Student: The target is a macro domain-containing protein from Clostridium sp.

Target sequence: MTEMDLIMDEYLQEHFVNNPERSFKRYVEHRINDLIMSGEFEHPYNIYKRGNIDRRVHSKLKKVGDRYRPTKAIALAYCIALGLTEEEAEDLLYLAGYHFEDACLNDQIVKCCLEQQVYSASVVNTYIYRFSEVYGMKPTLVGSFPREA

Starting binder sequence: DEESEELEEIKAMLKRLDAKVLKLWKIAEEEEDEDDEDEEEGEEEIKELAAFAKEDVKAVKKALAGAGLSSSILQFLKFQIMQLLSMIESYLDN

All structures and binding outcomes here are computational estimates, and none has been measured.

In the binder, D18 pairs with target K49 and Y45, L22 touches H43 and Y45, S86 hydrogen-bonds to D54, R56 and the F145 backbone, and M87 lies against K49 and N52 through D54. If D18->L, L22->T, S86->Q and M87->V are made, does binding suffer?

Tutor: Yes, predicted binding suffers greatly, so the starting design remains the parent sequence. No reliable pose emerges, which leaves the cause open.

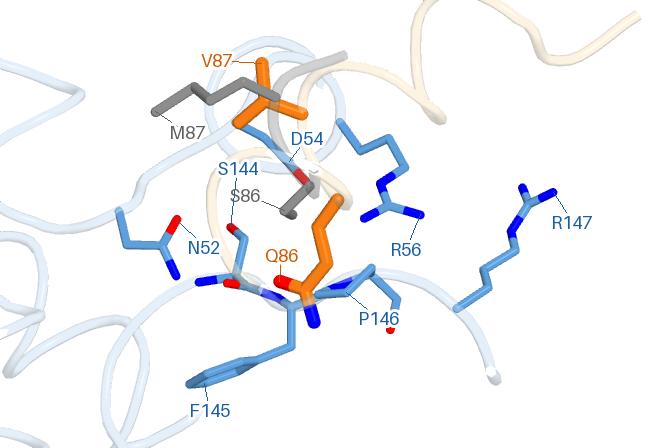
S86->Q and M87->V overlaid on the parent's pose near target D54, R56 and F145, with old side chains gray, new ones orange and target residues blue. Dashes in these pictures mark polar contacts in a single prediction; some don't hold up in repeat predictions, and the text doesn't count them.

Student: Binder Q75 touches target Y129. Does a variant with L22->Y, Q75->F, S86->I and M87->L bind weaker or stronger?

Tutor: Much weaker, the prediction suggests, again without a dependable pose. Isoleucine lacks serine's hydrogen-bonding hydroxyl, one possible cause among several.

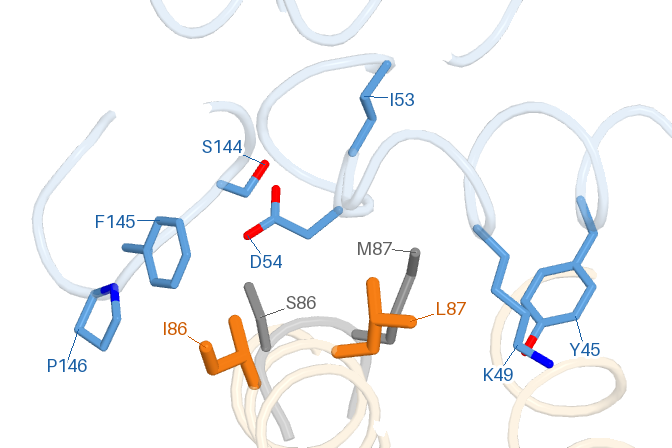
S86->I and M87->L beside target K49, D54 and F145.

Student: Binder W25 rests on target Y45, Y48 and H58, M82 on F145 and P146, and Y91 on R55. Do L22->Q, W25->F, M82->T and Y91->W leave binding intact?

Tutor: No, they badly impair modelled binding. F25 loses target H58, Q22 loses H43, and binder E89 slips off P146. Reduced nonpolar coverage may be responsible, though no substitution is isolated.

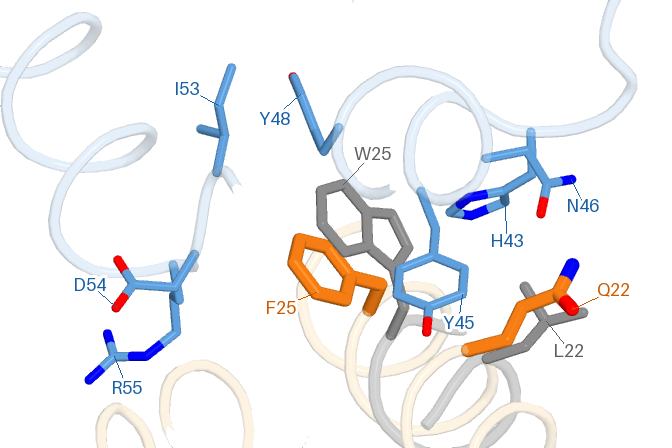
W25->F and L22->Q near target H43, Y45 and Y48.

Student: Binder V21 touches target Y45. If V21->A is made, does binding suffer?

Tutor: No, it is predicted to hold steady. Alanine still reaches Y45, so valine's extra bulk seems dispensable. Ties leave the parent sequence unchanged.

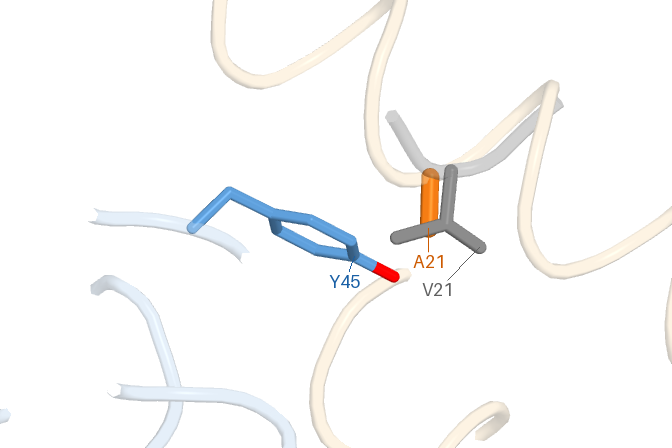
V21->A beside target Y45.

Student: Binder Q75 touches only target Y129, and the terminal N94 has no lasting contact. Is the Q75->L, N94->Q variant weaker or stronger?

Tutor: Stronger, by prediction, and it becomes the parent sequence. L75, on the third helix, lies against target T126, Y129 and R130, while Q94 stays free. Leucine plausibly suits the ring and nonpolar side-chain portions there, though neither substitution appears alone.

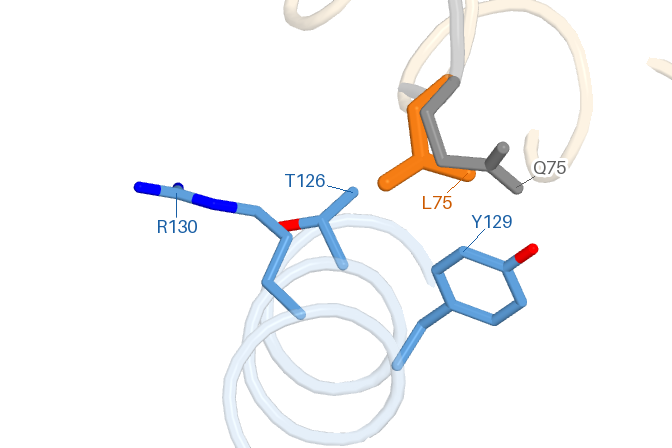
Q75->L among target T126, Y129 and R130.

Student: Binder Q83 touches target N52 and hydrogen-bonds to S122 and the K49 backbone. Does Q83->G leave binding intact?

Tutor: Yes, and predicted binding improves, so G83 joins the parent sequence. Glycine only grazes N52, and binder Q80 now bonds to target S122 through its backbone instead of its side chain. These contacts don't explain the gain; perhaps removing bulk lets the helix settle better.

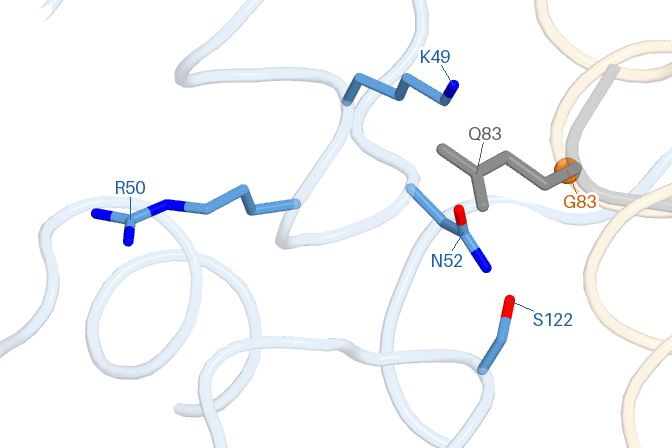
Q83->G near target K49, N52 and S122.

Student: Binder K26 touches target H43, K61 grazes A149, and F79 nestles among S122, N125, T126, Y129, L141 and F145. With K26->D, K61->F, F79->L and S86->A, does binding suffer?

Tutor: Yes, computed binding falls sharply. D26 hydrogen-bonds to target H43 and F61 finds no steady partner. L79 loses target Y129, L141 and F145, while A86 keeps its packing but loses serine's hydrogen bonds. Either loss could matter.

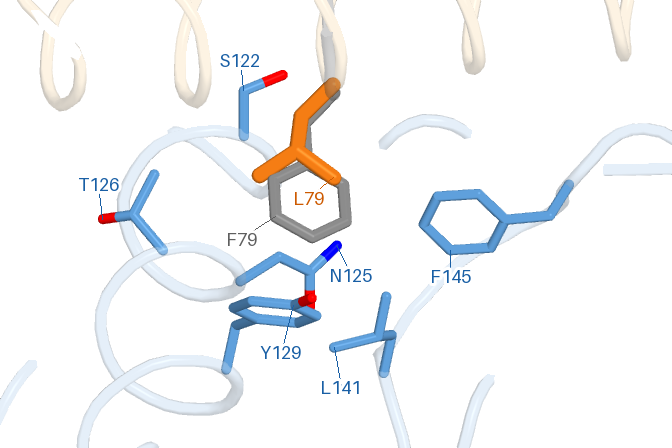
F79->L with target T126, Y129, L141 and F145.

Student: Binder M87 now touches target Y45, K49, N52 and D54. Is the M87->Q variant weaker or stronger?

Tutor: Probably neither; the predictions are roughly equal. Glutamine keeps Y45 and D54 and bonds to the target's I53 backbone, perhaps offsetting the lost packing.

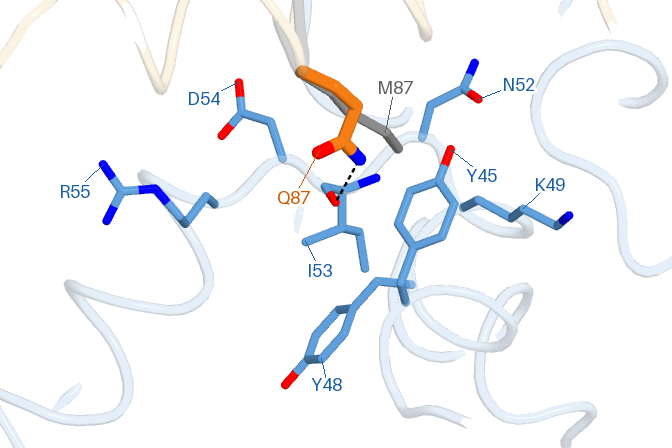
M87->Q near target Y45, I53 and D54.

Student: Binder S90 sits against target D54, R55 and R56. Does S90->Y leave binding intact?

Tutor: Yes, essentially untouched in the model. Tyrosine keeps both arginines and trades D54 for a hydrogen bond to target S59, suggesting room for a ring but little reward.

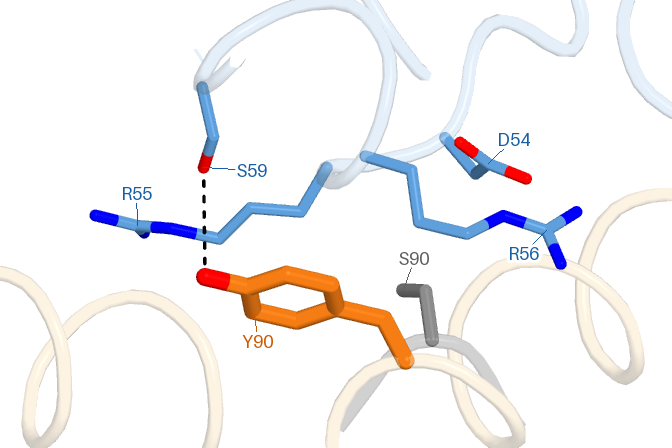
S90->Y beside target R55, R56 and S59.

Student: Binder F76 covers target S122 and V123. If F76->Y is made, does binding suffer?

Tutor: No, it is expected to hold steady. The ring covers the same residues, and the added hydroxyl apparently finds no partner.

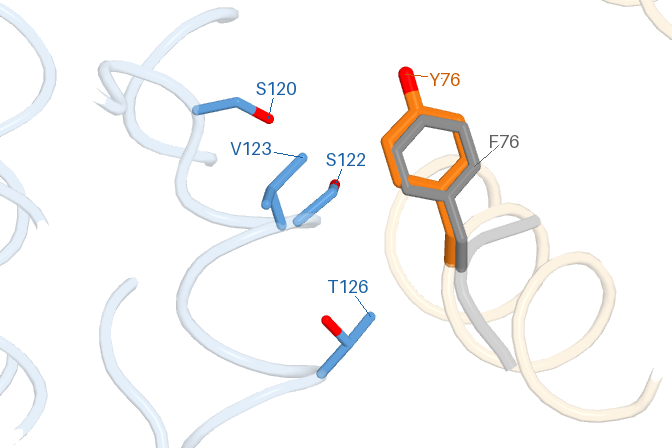
F76->Y near target S122 and V123.

Student: Binder E29 hydrogen-bonds to target H43, and D93, in the tail, forms salt bridges with R56 and R147. Is the E29->Y, D93->E variant weaker or stronger?

Tutor: Predicted binding is about equal. Y29 turns to target R55 and H58, while binder E30 takes over the H43 bond. E93 keeps both salt bridges, so charge may matter more than length there.

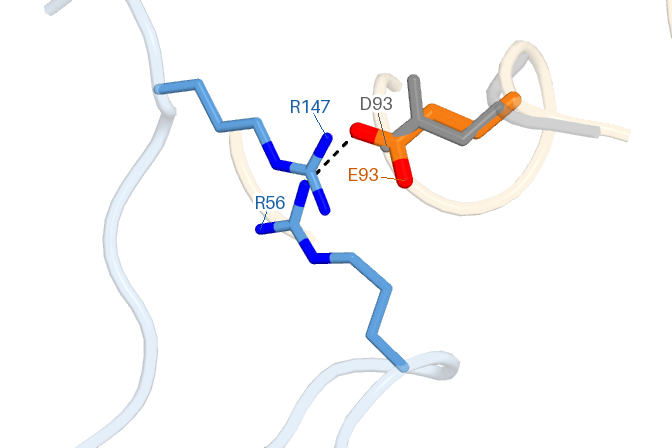
D93->E with target R56 and R147.

Student: Returning to binder F76, over target S122 and V123, does F76->M leave binding intact?

Tutor: Yes, modelled binding barely moves. Methionine keeps both contacts and adds target T126, so this patch seems not to require an aromatic ring.

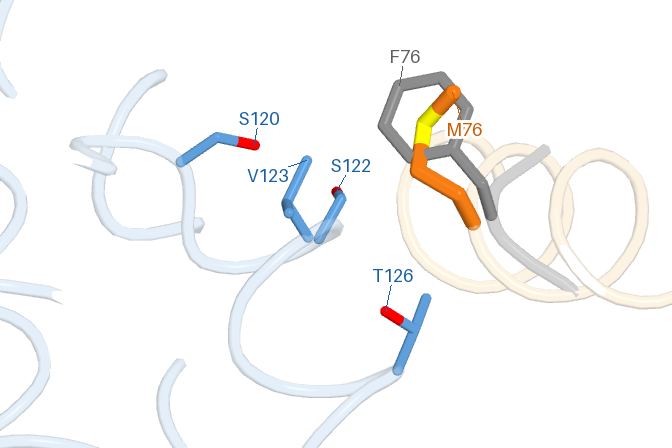
F76->M near target S122, V123 and T126.

Student: Binder E32, on the first helix, has no persistent target contact. With E32->D, does binding suffer?

Tutor: No, the prediction holds level. Aspartate merely brushes target K62, as might be expected at the interface's edge.

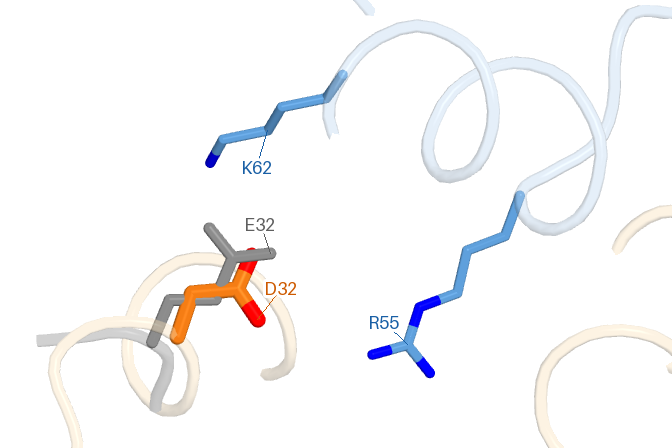
E32->D near target R55 and K62.

Student: Binder S86 still bonds to target D54, R56 and F145, with M87 also on D54, Y91 on R55, and D93 paired with R56 and R147. Is a variant with S86->Y, M87->W, Y91->Q and D93->E weaker or stronger?

Tutor: Far weaker, by prediction. Y86 loses serine's hydrogen bonds, E93 makes neither salt bridge, and binder E89 releases target P146 and R147, although W87 and Q91 contact R55. Since E93 keeps its bridges in the earlier variant, the two large rings may be prying this region apart.

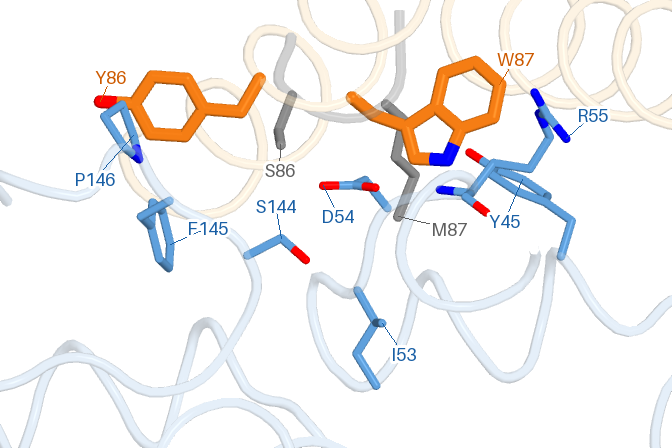
S86->Y and M87->W beside target D54, R55, F145 and P146.

Student: Binder E89 touches target P146 and bonds to the R147 backbone, but sits near the like-charged E148. Do S86->Q and E89->M leave binding intact?

Tutor: No, they impair predicted binding. Q86 keeps only the hydrogen bond to target D54, and M89 leaves that loop and just skims R56. Any relief of charge repulsion seems outweighed by the lost bonds.

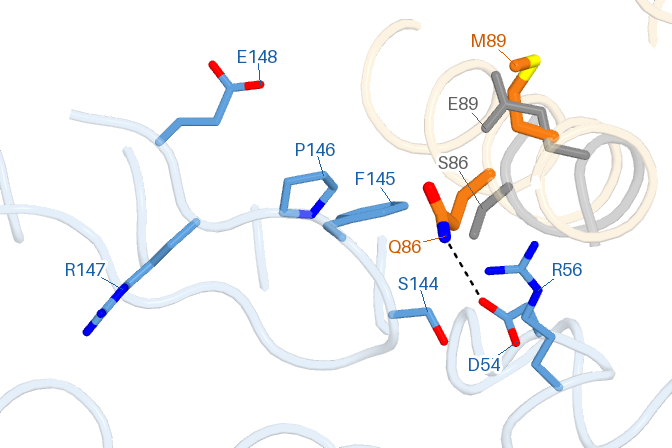
S86->Q and E89->M near target D54, R56, P146 and R147.

Student: Binder G66 has no steady contact, Q80 meets target S122, and M87 and S90 both touch target D54. With G66->N, Q80->E, M87->Q and S90->A, does binding suffer?

Tutor: No, predicted binding actually improves, and all four enter the parent sequence. E80 adds a side-chain hydrogen bond to target S122, Q87 bonds to the I53 and R55 backbones, A90 rests on R56, and N66 stays free. M87->Q alone is neutral, so the gain probably involves the other substitutions.

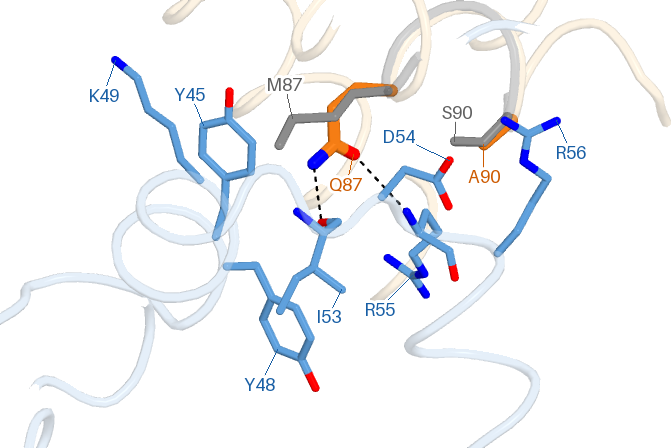
M87->Q and S90->A beside target I53, D54, R55 and R56.

Student: Binder D18 engages target Y45 and K49, E29 bonds to H43, E80 bonds to S122, and A90 touches R56. Is the variant with D18->N, E29->L, E80->D and A90->G weaker or stronger?

Tutor: Much weaker, the model suggests, with no trustworthy pose, so the parent sequence stays. Removing a salt-bridging charge, shortening an acid or loosening the helix with glycine could each contribute.

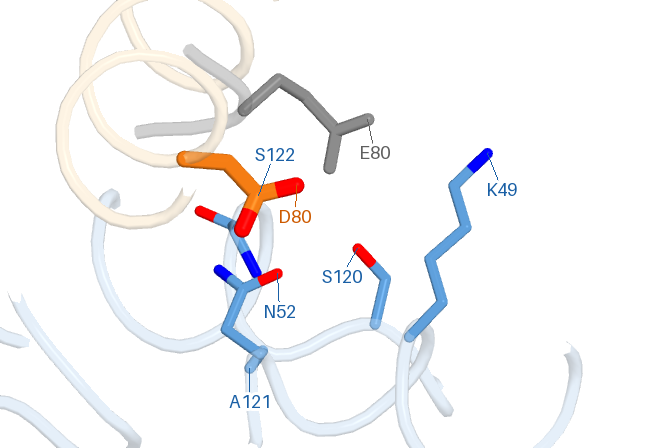
E80->D overlaid on the parent's pose near target S120, A121 and S122.

Student: Which design comes out best overall?

Tutor: The one carrying G66->N, Q75->L, Q80->E, Q83->G, M87->Q, S90->A and N94->Q. It is predicted to bind far better than the start, with a confidently modelled interface.

Final sequence: DEESEELEEIKAMLKRLDAKVLKLWKIAEEEEDEDDEDEEEGEEEIKELAAFAKEDVKAVKKALANAGLSSSILLFLKFEIMGLLSQIEAYLDQ

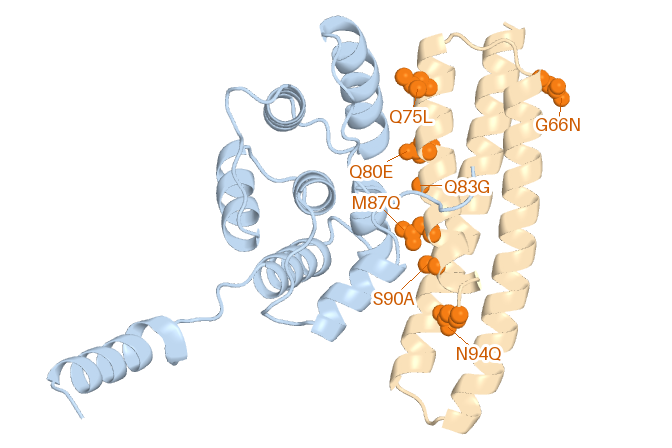
The final complex, with the target pale blue, the binder pale orange and side chains that differ from the start as orange spheres.

Student: What does this target want from a binder?

Tutor: On the binder's third helix, the predictions favor nonpolar side chains facing the target helix from S122 to R130: leucine at 75, phenylalanine at 79, and a ring or methionine at 76. They favor glycine over glutamine at 83, and the best design has glutamate at 80 bonding to target S122.

Farther along, they favor polar partners: a small serine at 86 for target D54, R56 and F145, glutamate at 89 for the R147 backbone, and an acid at 93 for R56 and R147. Binder position 87 accepts methionine or glutamine, and 90 tolerates varied sizes. On the first helix, the best design keeps D18 by target K49 and W25 against Y45, Y48 and H58.

The predictions argue against replacing binder S86, crowding 86 and 87 with large rings, or shrinking W25 or F79. Every variant that replaces S86 fares worse, though all these warnings come from combined substitutions, so individual blame remains an inference.